# Notes on a helical minibinder for a Rhodobacterales protein

A phenylalanine near the end of the chain stands out on a helical target otherwise rich in leucine, glutamate and arginine. That target is a DNA integration/recombination/inversion protein from Rhodobacterales, or possibly one domain of it.

Target: MTQYTPENRLAKTADLLFSLHRSIERLRQEAEQMLERLACDEDEGGSTPRIAKLESLIRDSQKVEKTLVEQSEQHQAAAGLDLDAARDEIEGRLARLRASFDAEDVSGSAQ

Starting binder, 69 residues: SSSSSSSSIEIFLFIAFLIAYLIALREIAERIKRFQKRKEKSSEEAEEILKEIKKLWKELKKKQKKIFQ

Computed backbone of the complex, before any changes:
Amino acid sequence: MTQYTPENRLAKTADLLFSLHRSIERLRQEAEQMLERLACDEDEGGSTPRIAKLESLIRDSQKVEKTLVEQSEQHQAAAGLDLDAARDEIEGRLARLRASFDAEDVSGSAQ
Amino acid sequence: SSSSSSSSIEIFLFIAFLIAYLIALREIAERIKRFQKRKEKSSEEAEEILKEIKKLWKELKKKQKKIFQ
């Protein structure tokens, strides 16, 4: 009895996805902690270390996203589902939040 | 004992959920970075963004569980 069944392949993929899910939750907790410190106005230290942490968080999220996209391509033909439609719905919700928050103050800063 | 949908469909939907969550997190980080660079502080804006992301997270988890039943 070898591991040629779809269920064995699914278990290995599920383990990877759960590991990525934990990484995403860690990134969320870091973002929430930074937002909470901003909201409380207790950490008035320099912004440069906080910006470096945010850039690291963005970079880590891009690495996790690349892995997720690779996994989605492996399963796309078998699933027959429209990943683009799911992304569009969620990006639409984010666009409304962005517009209500920062639509007019977008400057192309040359920093 | 599979149901009407294949396991590949469930994996695909889980991946889509995780990607959507990452996009939301990246938007939060970019907005916080923009606030820090402008030297403007608005705790009210930061709290509103946090509330919206938590609501989005709860809705996505509910939809994911219904899809994977």

Every structure and outcome here is a computed view of the interface, with nothing measured at the bench. Each round changes the binder and compares it with the baseline, the best design so far.

## Round 1: valine in place of Ile11, arginine in place of Ala20

Both positions lie in the binder's first helix. The starting design has no reliable placement on the target, so neither has known contacts. This variant is predicted to be a weaker binder than the baseline and is dropped. Its placement is also uncertain, leaving no contacts to explain the result.

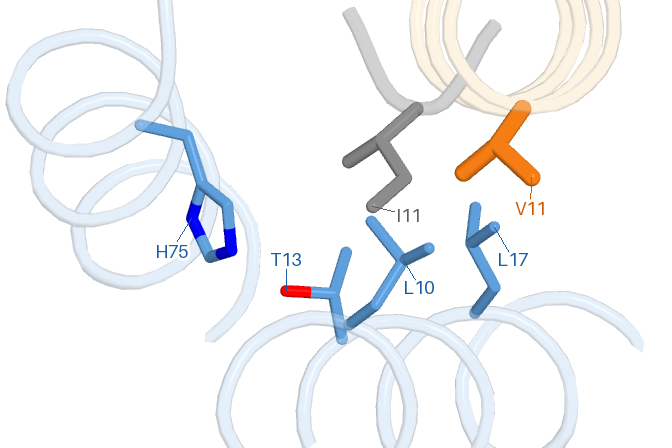
Valine in place of Ile11 near the target's Leu10, Thr13, Leu17 and His75, with the old side chain gray, the new one orange and target residues blue. Only one of the repeated predictions is pictured each time, with dashes for its possible hydrogen bonds; only those that persist from model to model count as bonds in the text.

## Round 2: serine in place of Leu18

Leu18, also in the first helix, likewise has no assignable partners. With serine here, the binder's predicted hold on the target tightens, and this becomes the baseline. The complex now has a defined arrangement, with Ser18 against the target's Leu68. Perhaps the smaller side chain lets the helix settle where leucine would crowd it.

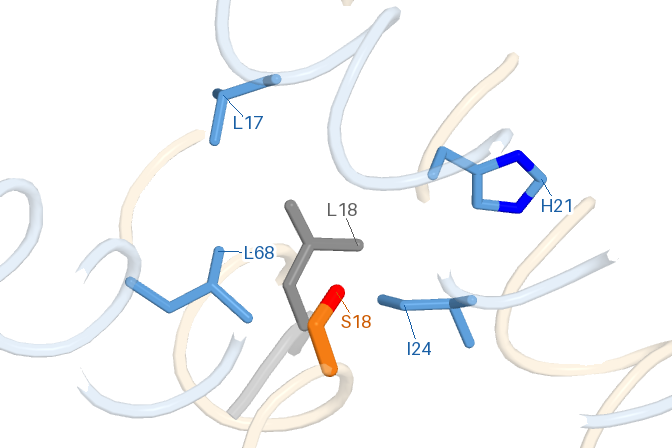
Serine in place of Leu18, with the target's Leu17, His21, Ile24 and Leu68.

## Round 3: tyrosine in place of Phe12

Phe12, early in the first helix, rests against the target's His75, Leu81 and Leu83. Following the change, predicted binding is essentially unaltered, and the baseline stands. Tyr12 keeps Leu83 and meets Ala86 instead of the others, suggesting the ring can shift to accommodate a hydroxyl.

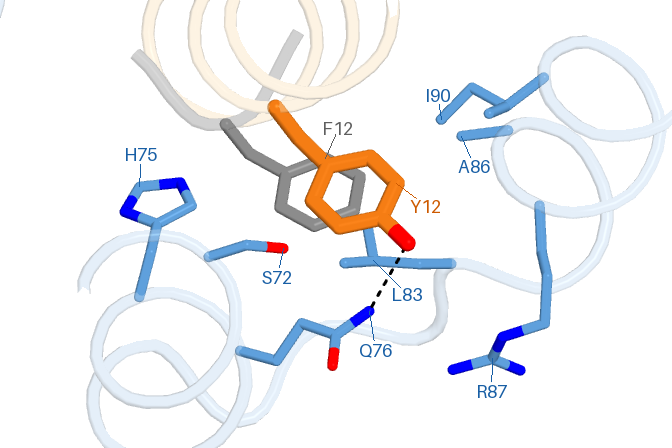
Tyrosine in place of Phe12, with the target's His75, Leu83 and Ala86.

## Round 4: phenylalanine in place of Tyr21

Midway along the first helix, Tyr21 lies against the target's Ile24 and Arg28. The phenylalanine variant is predicted to be a far weaker binder and is discarded. It has no dependable placement. Only a hydroxyl is removed, so that group may suit the polar surroundings of Arg28, though no specific hydrogen bond is evident.

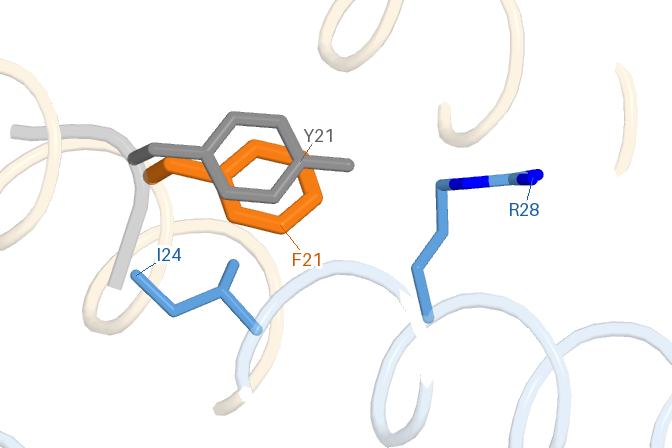
Phenylalanine in place of Tyr21, with the target's Ile24 and Arg28.

## Round 5: lysine in place of Ile15, glutamate in place of Arg31

In the first helix, Ile15 nestles among the target's Leu17, Leu68, Gln71 and Ser72, while Arg31 touches the target's Phe101 and forms a salt bridge with Asp102. With both changes, the modelled hold loosens sharply, so neither is kept. The binder no longer docks convincingly. Lysine may bury a charge among leucines and glutamate may repel Asp102, but the two effects cannot be separated.

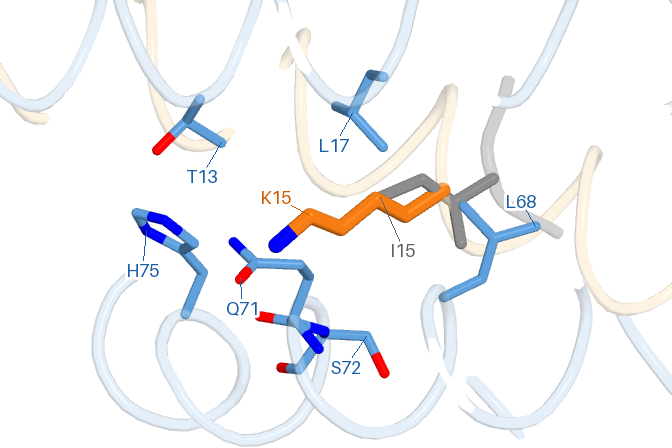
Lysine in place of Ile15, with the target's Leu17, Leu68, Gln71 and Ser72.

## Round 6: tryptophan in place of Ile19

Ile19, on the first helix, contacts the target's Glu65, Leu68 and Val69. Following this change, predicted binding is greatly reduced, and isoleucine stays. The variant finds no clear position, plausibly because the indole is too bulky to fit against this target helix.

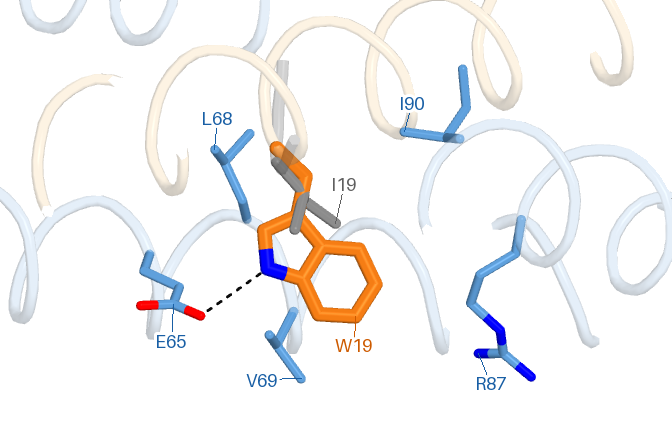
Tryptophan in place of Ile19, with the target's Glu65, Leu68 and Val69.

## Round 7: leucine in place of Ser43

Ser43, in the loop between the binder's helices, hydrogen-bonds to the backbone of the target's Ala39. The leucine variant is expected to bind far more weakly and is set aside. Its placement is unresolved. Leucine has no hydroxyl, so it probably forfeits a polar anchor and may also disturb the turn.

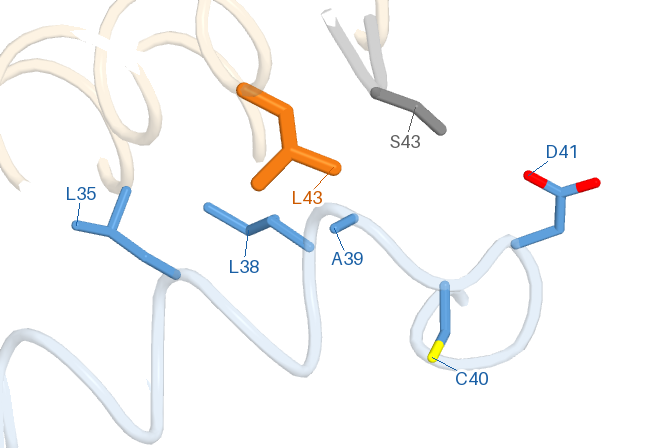
Leucine in place of Ser43, overlaid on the baseline's pose, with the target's Leu38, Ala39 and Cys40.

## Round 8: arginine in place of Leu22, isoleucine in place of Leu50

Leu22 in the first helix sits among the target's Ile24, Ser61, Val64 and Glu65. Leu50 in the second meets the target's Glu32, Leu35 and Glu36. With this pair, the predicted hold loosens drastically, and the baseline is retained. No trustworthy complex emerges. A long, charged arginine seems ill suited to the partly nonpolar pocket, although isoleucine's different branching could contribute.

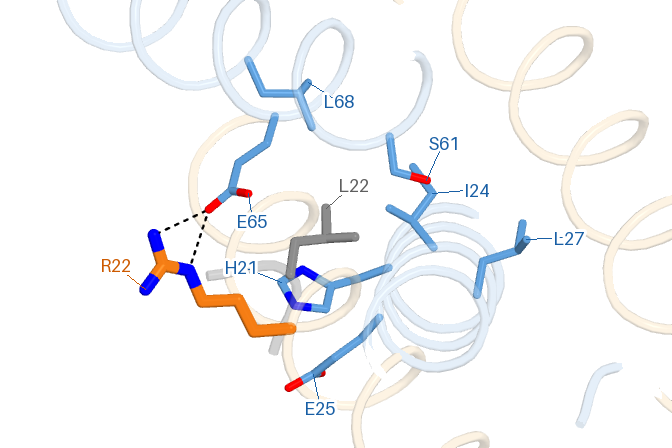
Arginine in place of Leu22, with the target's Ile24, Ser61 and Glu65.

## Round 9: leucine in place of Gln36, tryptophan in place of Glu45

Gln36, late in the first helix, contacts the target's Ser47, Arg50 and Ile51. Glu45, early in the second, only grazes the target's Phe101 and Asp105. Following these changes, predicted binding is greatly enhanced, and both enter the baseline.

Leu36 keeps Arg50 and Ile51, while Trp45 lies against the target's Leu38 and Glu104. Elsewhere, binder residues Ile11, Leu13 and Ala29 gain the target's Leu17, Ala86 and Leu57, respectively. Binder Arg31 loses its salt bridge, Ala46 leaves the target's Ala39, and Ile53 leaves its Arg28. Covering more nonpolar surface likely outweighs these losses, but neither change can be credited alone.

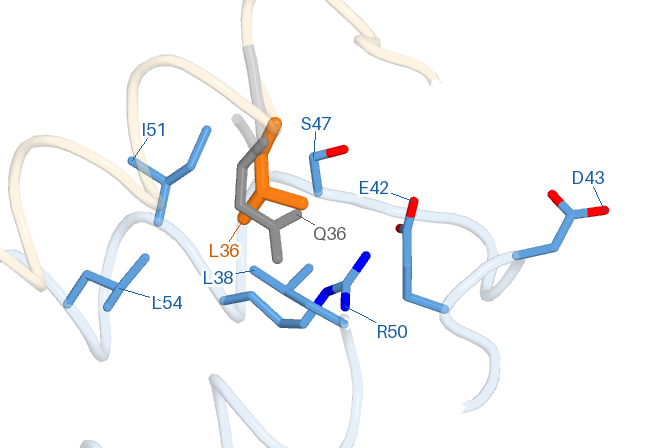
Leucine in place of Gln36, with the target's Ser47, Arg50 and Ile51.

## Round 10: proline in place of Ser43

The loop serine now touches the target's Leu38 and hydrogen-bonds to its backbone. The proline variant is predicted to be a much weaker binder, so serine stays. Pro43 still touches Leu38 but lacks the hydrogen bond, and binder residues Leu13, Ala20 and Ala46 lose contacts. Neither proline nor leucine offers a hydroxyl, which supports the idea of a polar anchor.

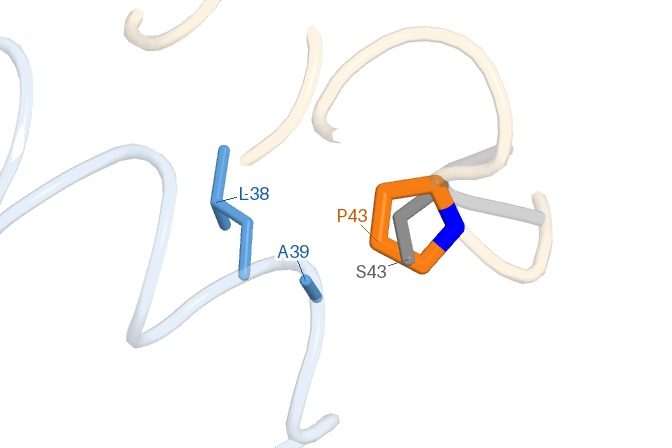
Proline in place of Ser43, with the target's Leu38 and Ala39.

## Round 11: leucine in place of Ala29

Ala29, on the first helix, faces the target's Leu57 and Ile58. With leucine, the modelled hold is about unchanged, and the baseline remains. Leu29 additionally reaches the target's Ala31 and Leu54, but binder residues Ile11, Leu13 and Ile19 each lose contact with part of the target. The local gain may be offset farther along the helix.

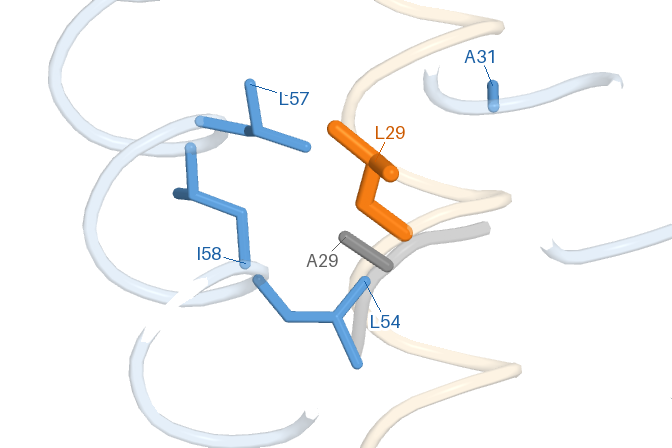
Leucine in place of Ala29, with the target's Ala31, Leu54, Leu57 and Ile58.

## Round 12: histidine in place of Phe14, alanine in place of Ile19

In the first helix, Phe14 covers the target's Leu17 and His21, and Ile19 meets its Glu65, Leu68 and Val69. Following both changes, predicted binding is reduced, and they are dropped. His14 retains only Leu17, Ala19 merely brushes Leu68, and binder Ile11 slips off Leu17. Thinner nonpolar packing is the likely cause, though either change could dominate.

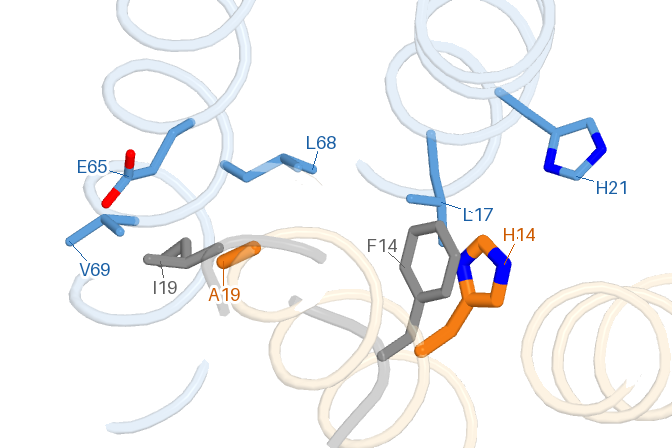
Histidine in place of Phe14 and alanine in place of Ile19, with the target's Leu17, His21, Glu65, Leu68 and Val69.

## Round 13: leucine in place of Ile53

Ile53, in the second helix, leans on the target's Glu32. The leucine variant is predicted to bind about as well as the baseline and is not adopted. Leu53 skims the target's Ala31, Glu32 and Leu35, a loose fit in which branching seems to matter little.

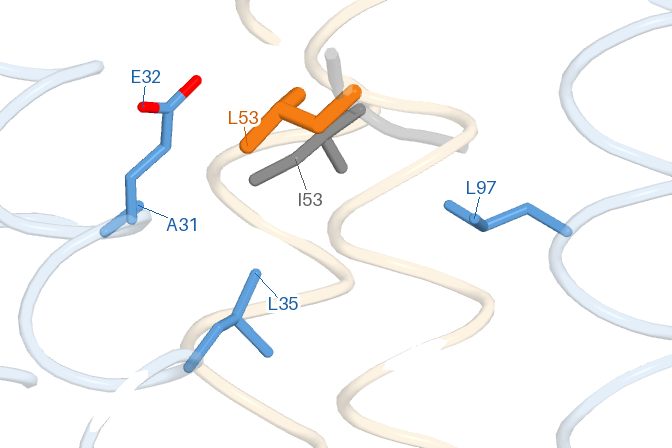
Leucine in place of Ile53, with the target's Ala31, Glu32 and Leu35.

## Round 14: leucine in place of Ser3

Ser3, in the binder's N-terminal tail, has no lasting partner on the target. With leucine, the expected hold is effectively unchanged, and serine stays. Leu3 finds no partner either, presumably lying too far away. Binder Ala46 regains the target's Ala39, without evident benefit.

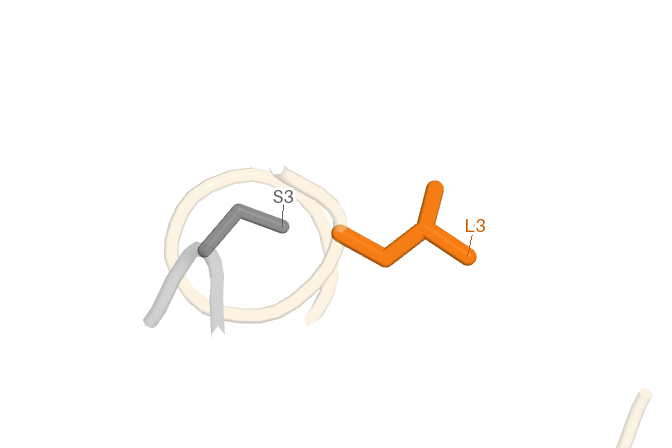
Leucine in place of Ser3, with no target residue close enough to show.

## Round 15: lysine in place of Ile23

Ile23, in the first helix, makes only glancing contact with the target's Glu65. Following the change, computed binding is about the same, so the baseline holds. Lys23 lies along Glu65 with no salt bridge evident, and binder Leu56 picks up the target's Leu94. The position is probably exposed enough to accept a charge.

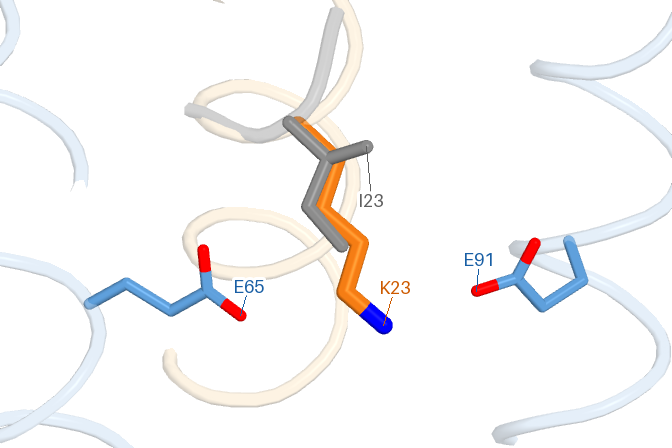
Lysine in place of Ile23, with the target's Glu65 and Glu91.

## Round 16: leucine in place of Lys33, arginine in place of Gln64

Lys33 in the first helix runs along the target's Ile51 and Leu54 and forms a salt bridge with Glu55. Gln64 in the second touches the target's His21. This variant is predicted to be a weaker binder and is not kept.

Leu33 retains Ile51 and Leu54 but loses Glu55, while Arg64 adds the target's Phe18. Binder Phe12 gains the target's Gln76, whereas Lys37 leaves the target's Ile51 and Trp45 leaves its Glu104. The missing salt bridge is a plausible cause, but it is not tested alone.

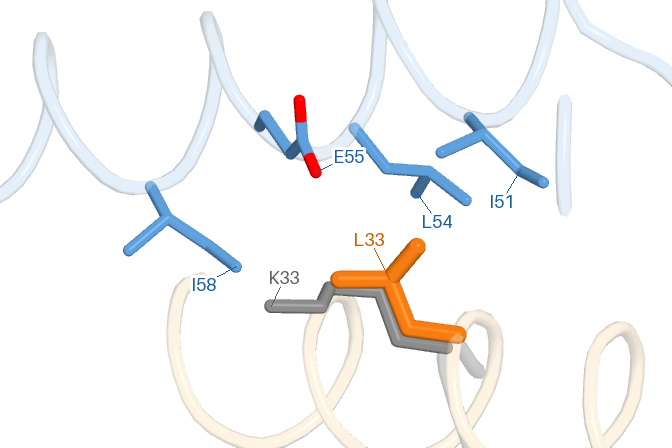
Leucine in place of Lys33, with the target's Ile51, Leu54, Glu55 and Ile58.

## The resulting design

The best design comes from round 9 and carries serine in place of Leu18, leucine in place of Gln36 and tryptophan in place of Glu45. It is predicted to bind far better than the start, with a confidently modelled interface.

Final binder: SSSSSSSSIEIFLFIAFSIAYLIALREIAERIKRFLKRKEKSSEWAEEILKEIKKLWKELKKKQKKIFQ

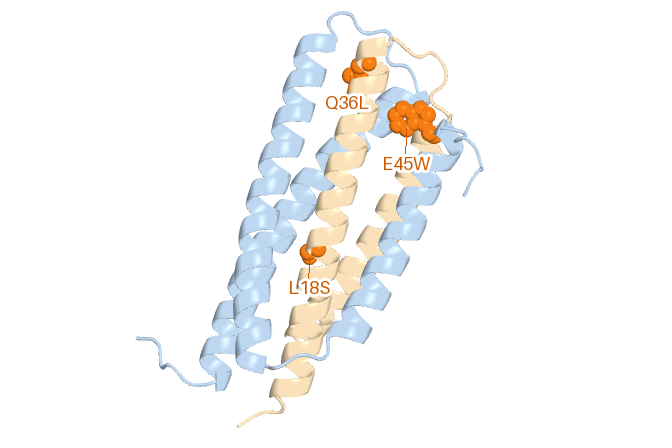
The whole final complex, with the target pale blue, the binder pale orange and side chains that differ from the start as orange spheres.

## What this target wants

The predictions favor a long, largely nonpolar first helix. Binder Phe14, Ile15, Ile19 and Leu22 cover the target around Leu17, Ile24 and Leu68, with a small serine at position 18 and tyrosine's hydroxyl retained at 21. Farther along, they favor Leu36 and Trp45 as a pair, against the target's Ile51 and Leu38. The binder's second helix adds Ile49 against the target's Phe101 and Trp57 against its Ile24 and Arg28, though neither is varied here.

Among polar contacts, the clearest preference is for binder Ser43 bonding to the target's backbone. Binder Lys33, paired with the target's Glu55, also looks worth keeping. Binder positions 3, 12, 23, 29 and 53 tolerate the changes tried without predicted gain.

The predictions argue against leucine at binder position 18, phenylalanine at 21, tryptophan at 19, and leucine or proline at 43. More tentatively, since these changes come in pairs, they disfavor charges at 15, 20 and 22, an acid at 31, and smaller side chains at 14 and 19.